Biochemist: Which surface does this minibinder cover on its target, PTS fructose transporter subunit IIA from Enterobacteriaceae?

The target is MAALTASCIDLNIQGNGAYSVLKQLATMALQNGFITDSHQFLQTLLLREKMHSTGFGSGVAVPHGKSACVKQPFVLFARKAQAIDWKASDGEDVNCWICLGVPQSGEEDQVKIIGTLCRKIIHQDFIHQLQQGDADQVLALLNQTLSS

The starting binder is MRRSKERMYELFLRYFVDSIADLMERNGGKINKKELRRLLRIYESFFLFVIFSEDGREARRISRELREIVKEVMA

Structural biologist: Binder helix 1 follows the target's largely helical stretch from E107 to D125, while helix 2 covers target F56, H64, I114 and C118. All structures and outcomes here are computed predictions, with no affinity measured.

Biochemist: Is binding preserved, improved or reduced following R7A/L39F?

Structural biologist: Reduced, in the prediction. Binder R7 forms a salt bridge with target E108, which alanine cannot, and phenylalanine may crowd L39's partner, target I122. The variant cannot be placed reliably, so both explanations are inferences.

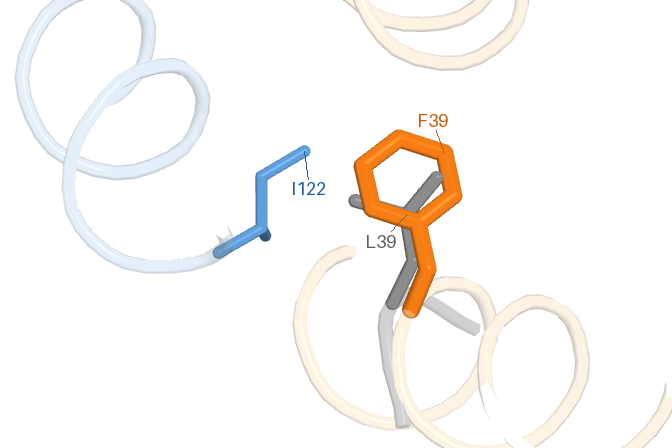
L39F beside target I122, with the old side chain gray, the new one orange and target residues blue. Dashes in these pictures mark polar contacts in a single prediction; the text follows the consensus of the predictions, so the two can differ.

Biochemist: Suppose Y15Q/L23W/S45H were present instead. Would it be a poorer binder?

Structural biologist: Yes, a poorer one is predicted. Glutamine removes a ring lying against target K112, G115 and R119, while tryptophan and histidine add bulk near target I122 and F56, respectively. Their new contacts are uncertain.

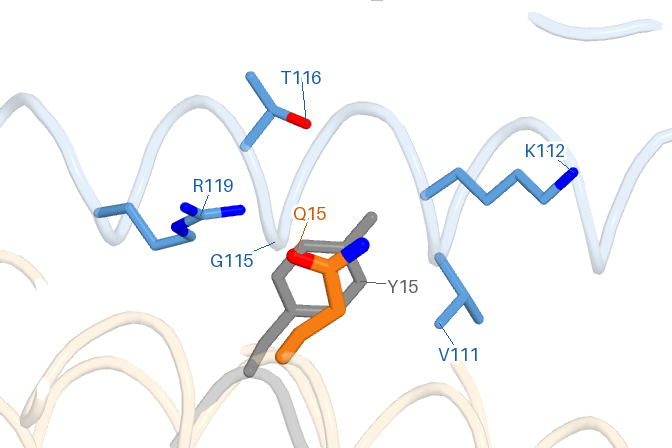
Y15Q with target K112, G115 and R119.

Biochemist: Characterise the effect of S4R/L39A.

Structural biologist: Very favourable: predicted binding improves greatly, making this the best design so far and the basis for comparison. R4, like serine, only grazes target E107. A39 still meets target I122, while binder L23, I42 and S45 gain contacts with target H123, I121 and F56, respectively. Alanine may let the helices settle closer, but neither substitution is isolated.

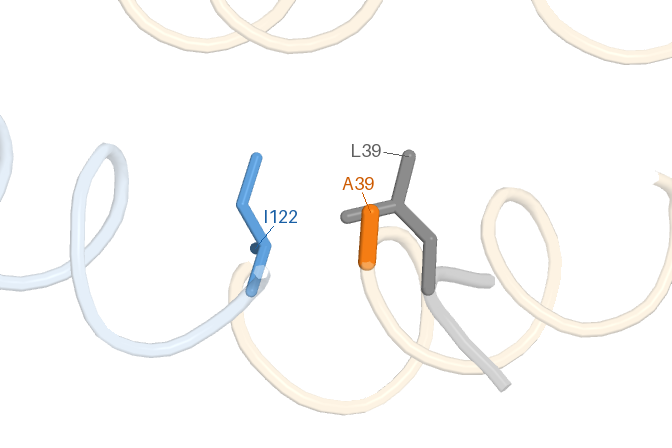
L39A beside target I122.

Biochemist: What verdict would you give F12E/D18E/I51Y?

Structural biologist: Very unfavourable; computed binding drops sharply. Position 12 trades nonpolar contact with target V111 for a salt bridge to target R119, while position 18 loses its own bridge there. Y51 keeps target V111 but loses I114, and the binder shifts.

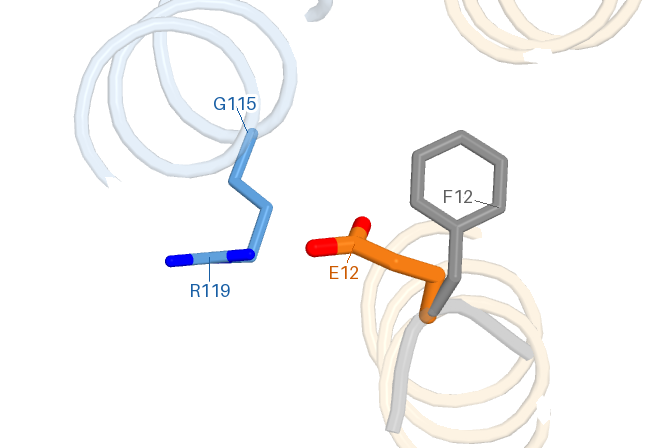
F12E with target G115 and R119, the old binder laid onto the new pose.

Biochemist: Does F12W/S19I preserve, improve or reduce binding?

Structural biologist: It greatly reduces predicted binding. Both side chains grow, one beside target V111, the other near target R119 and I122. Crowding is plausible, though no dependable arrangement emerges to show it.

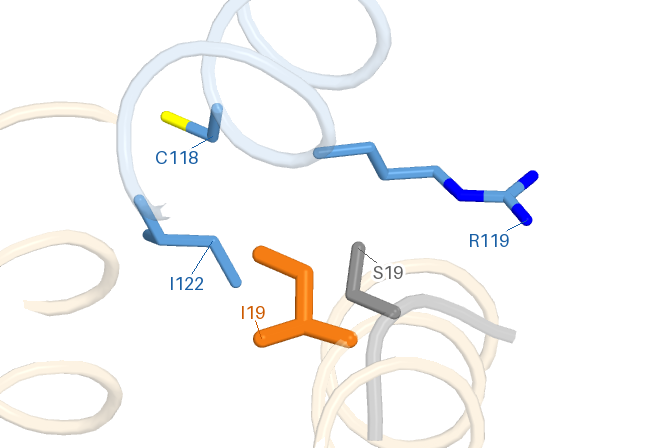
S19I with target C118, R119 and I122.

Biochemist: Would R7K/F12L make a poorer binder?

Structural biologist: Yes, as modelled. K7 loses arginine's light touch on target E108, and the smaller L12 no longer reaches target V111. Binder E54 also loses its salt bridge to target K66.

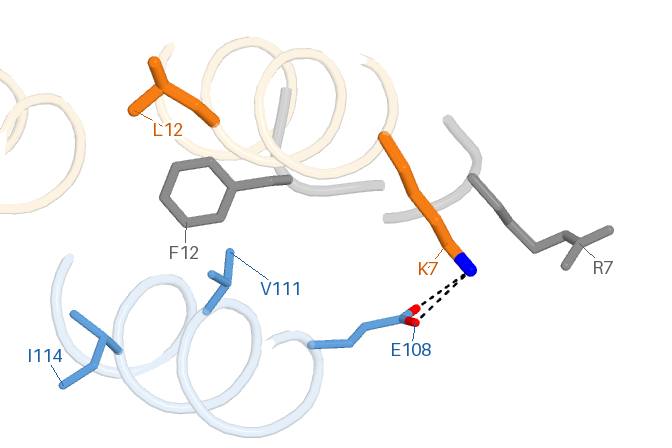
R7K/F12L with target E108, V111 and I114.

Biochemist: How would you characterise Y15S/I51H/E54I?

Structural biologist: Expected binding suffers badly. S15 replaces broad aromatic packing with a hydrogen bond to the backbone of target G115. The more polar H51 leaves target V111 and I114, and uncharged I54 cannot pair with target K66.

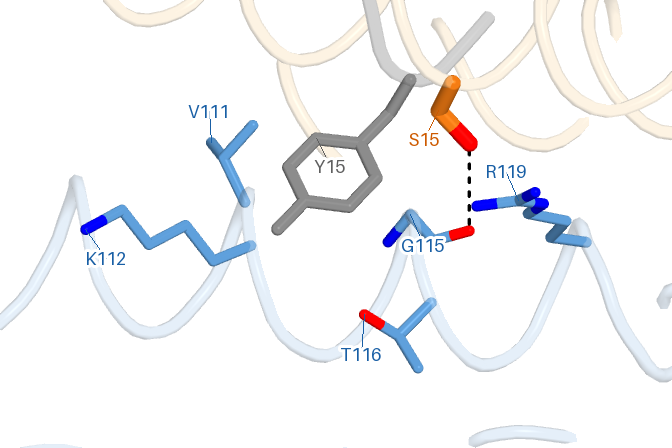
Y15S with target K112, G115 and R119.

Biochemist: Your verdict on L23M/Y43R?

Structural biologist: Predicted binding goes far down, with no trustworthy placement. Beforehand, L23 rests on target I122 and H123, and Y43 on target C118. Arginine may bring unwelcome charge into that largely nonpolar patch, near target R119.

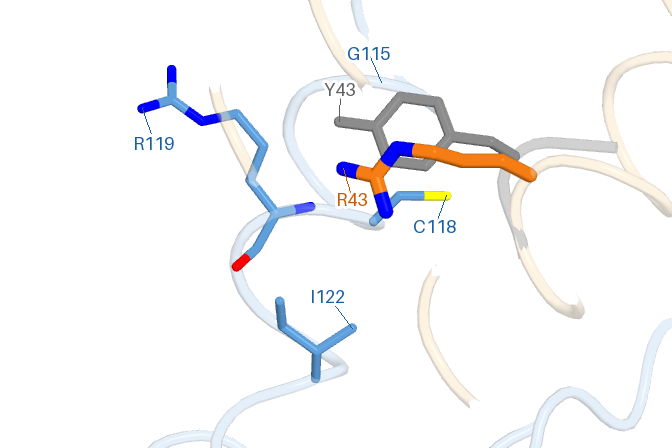
Y43R with target C118, R119 and I122.

Biochemist: Is binding preserved, improved or reduced following L11W/R26S/S45L?

Structural biologist: Reduced, by prediction. W11 adds contact with target E108 and L45 with target T54, but leucine forfeits serine's hydrogen bond to target R48. S26 loses the hydrogen bond to target H123 and salt bridge to D125. The extra packing apparently fails to compensate.

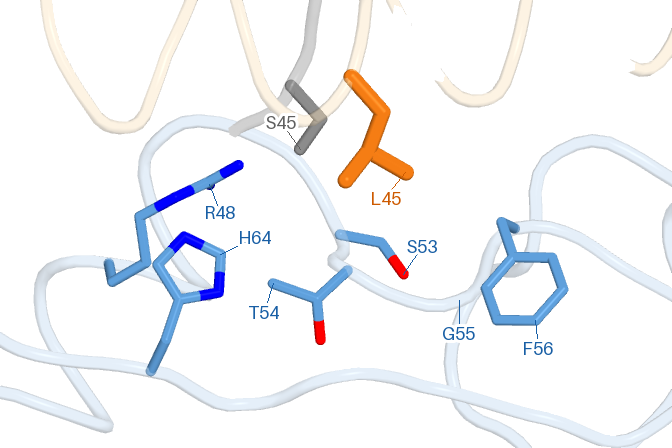
S45L with target R48, T54 and F56.

Biochemist: Suppose R7N/R26Q/F49W were present. Would binding be poorer?

Structural biologist: Yes, poorer binding is expected. N7 has no stable partner, and neutral Q26 keeps the hydrogen bond to target H123 but loses the bridge to D125. That loss may outweigh W49's added reach to target H52.

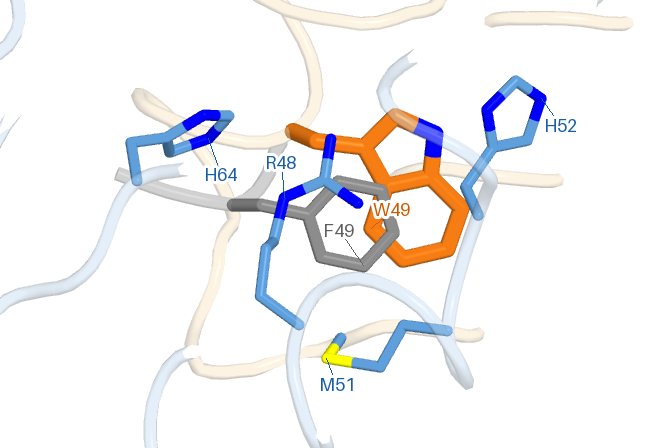
F49W with target R48, M51 and H52.

Biochemist: Characterise the effect of R4H/Y15L.

Structural biologist: Very unfavourable: modelled binding suffers heavily. Position 4 stays peripheral, but L15 retains only target G115, losing K112 and R119. Binder D18 also stops packing against that arginine. Leucine seems unable to span the surface as tyrosine does.

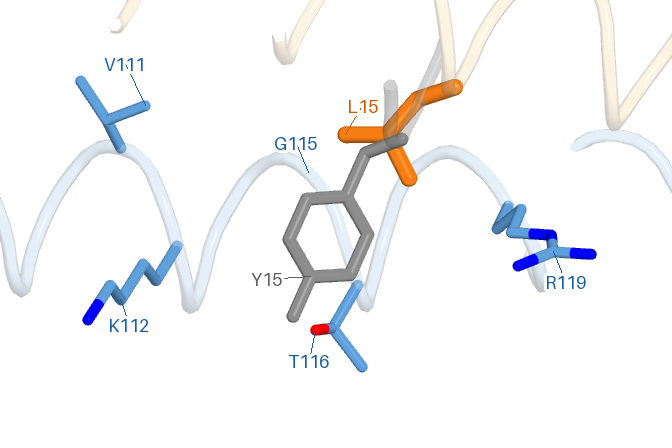
Y15L with target K112, G115 and R119.

Biochemist: What verdict would you give R38E/F46M?

Structural biologist: Computed binding falls steeply. R38 donates hydrogen bonds to the target backbone at F56 and I121; glutamate cannot, and sits near the similarly negative target D90. M46 exchanges target H64 for F56 while keeping its nonpolar partners.

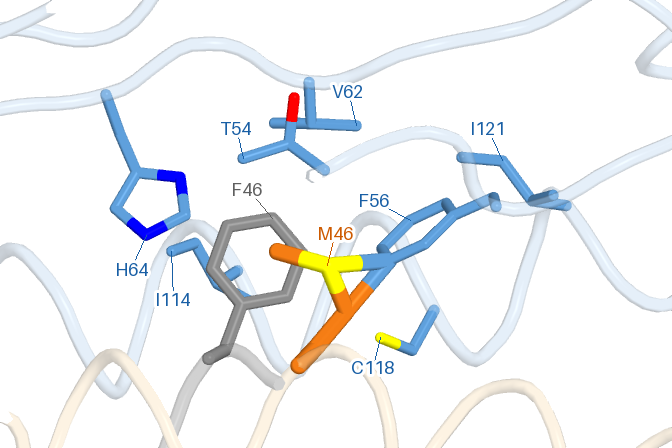
F46M with target F56, V62, H64, I114 and C118.

Biochemist: Does F12W/D22G preserve, improve or reduce binding?

Structural biologist: Predicted binding is much reduced. W12 extends beyond target V111 to I114, G115 and C118, but G22 gives up the salt bridge to target R119. Glycine may also loosen the binder's helix.

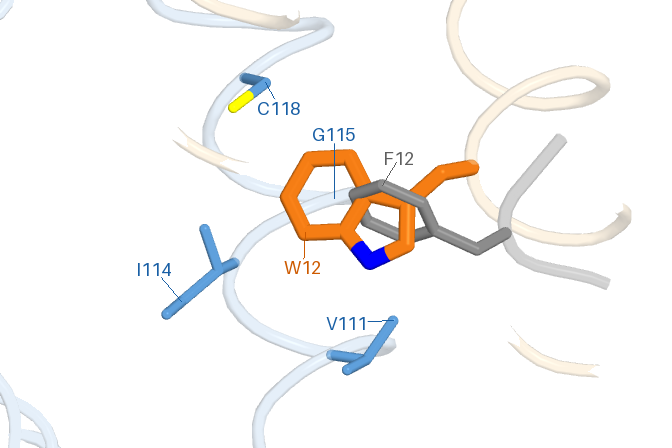
F12W with target V111, I114, G115 and C118.

Biochemist: Would L11S/Y43F/V50I make a poorer binder?

Structural biologist: Yes, in the model. Small, polar S11 loses most of leucine's contact with target V111 and K112, and I50 loses target H64 and I114. F43 keeps target C118 and adds R119, so the missing hydroxyl is a less obvious culprit.

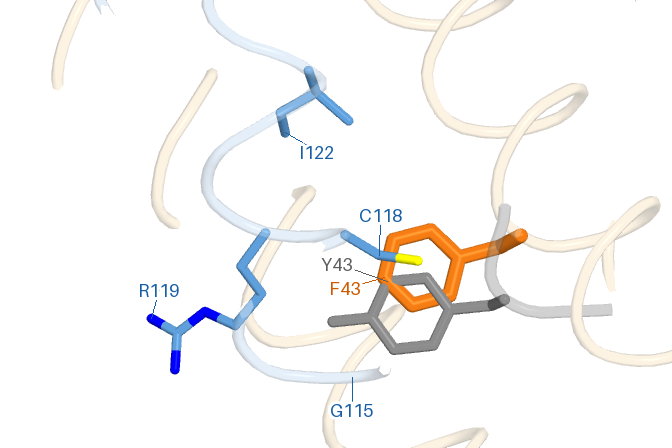
Y43F with target C118 and R119.

Biochemist: How would you characterise Y15A/F49Y?

Structural biologist: Unfavourable: expected binding suffers. A15 merely brushes target G115 and R119, probably leaving that helix poorly covered. Y49 meets target H52 in place of R48 and M51.

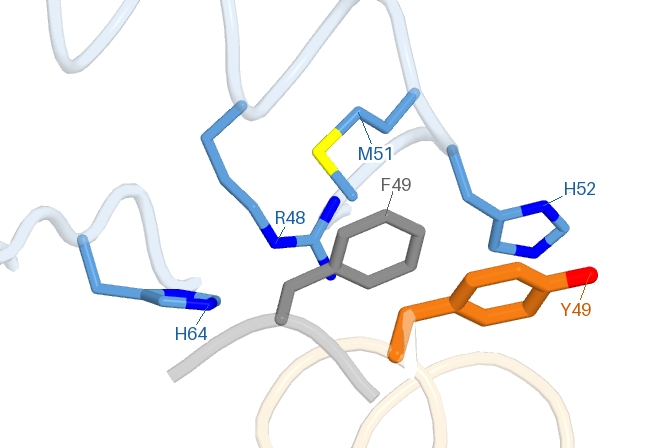
F49Y with target R48, M51 and H52.

Biochemist: Your verdict on R7G/Y15K?

Structural biologist: Predicted binding goes down sharply. G7 makes no lasting contact, K15 keeps only target G115, and binder L11 loses target V111 and K112. Lysine may be repelled by target K112 and R119.

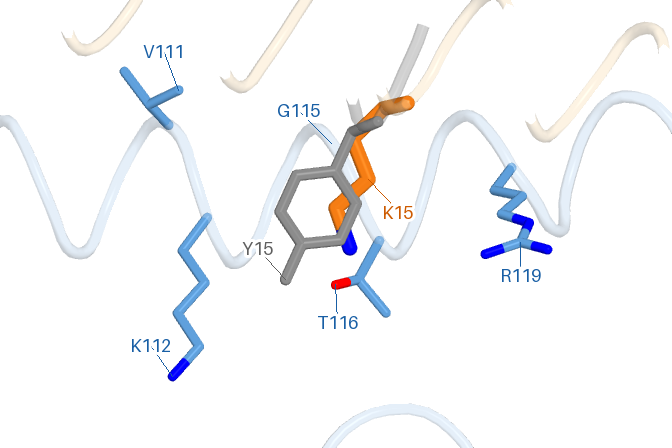
Y15K with target K112, G115 and R119.

Biochemist: Is binding preserved, improved or reduced following Y15D/R41L/F49T?

Structural biologist: Reduced, as computed. D15 forms a salt bridge with target R119, and T49 hydrogen-bonds to target R48 and H64. However, tyrosine's coverage of target K112 and G115 disappears, as does binder R41's hydrogen bond to target S89. The new polar contacts seem insufficient replacements.

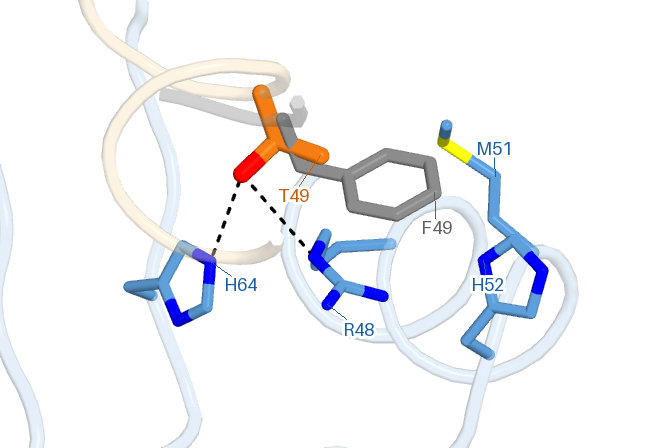
F49T with target R48, M51 and H64.

Biochemist: Suppose F46L/F49L/V50I were present. Would it be a poorer binder?

Structural biologist: No, a far better one is predicted, and these substitutions are kept. L46 retains target V62, H64, I114 and C118 and adds L100. L49 leaves target R48 and M51 for H64, G65, K66, L100, V102 and I114, while I50 moves onto target V111. Binder S45 gains a backbone hydrogen bond to target H64, and L49 and I51 to target K66, although binder E54's salt bridge is lost.

The leucines may fit against the target's strands better than rigid rings do, but no substitution can take sole credit.

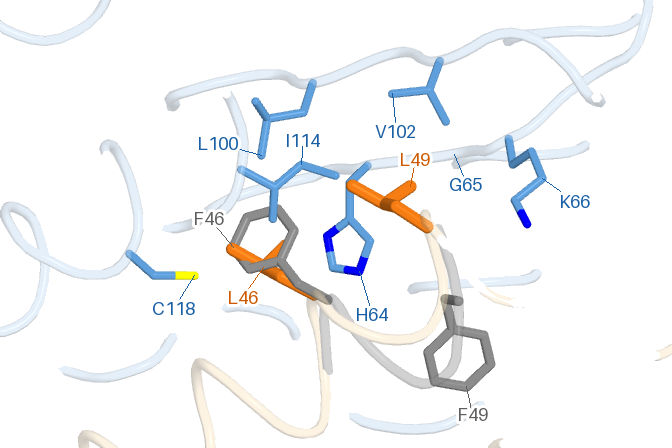
F46L/F49L with target H64, K66, L100, V102 and I114, the old binder laid onto the new pose.

Biochemist: Which design is best overall?

Structural biologist: The one carrying S4R/L39A/F46L/F49L/V50I, with a confidently modelled interface and far better predicted binding than the start.

Its sequence is MRRRKERMYELFLRYFVDSIADLMERNGGKINKKELRRALRIYESLFLLIIFSEDGREARRISRELREIVKEVMA

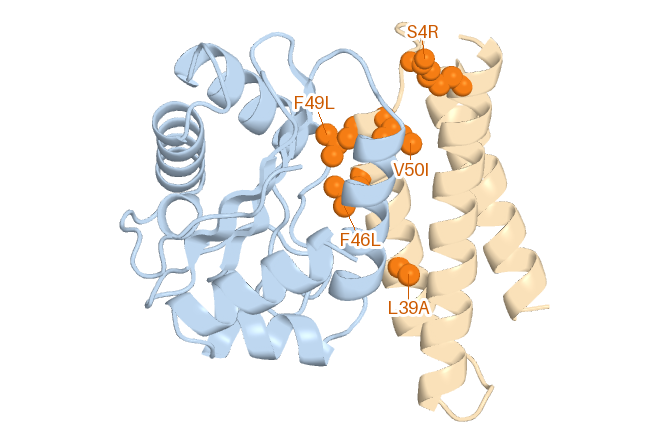
The final complex, with the target pale blue, the binder pale orange and side chains that differ from the start as orange spheres.

Biochemist: What does this target want from a binder?

Structural biologist: On binder helix 1, the predictions favour nonpolar M8, L11 and F12 around target V111, and tyrosine at 15 across target G115. They favour acidic D18 and D22 beside target R119, and arginine at 26 for target H123 and D125.

On helix 2, they favour R38 bonding to the target backbone, a small residue at 39, and I42 and Y43 against target C118. Serine at 45 supplies hydrogen bonds, leucines at 46 and 49 reach the target's strands, and I50 covers target V111.

Since substitutions come in groups, individual preferences remain inferences. Still, the predictions argue against replacing binder F12 or Y15, removing the charged partners of target R119 and D125, or placing like charges together. Added bulk or a new salt bridge does not by itself mean better predicted binding.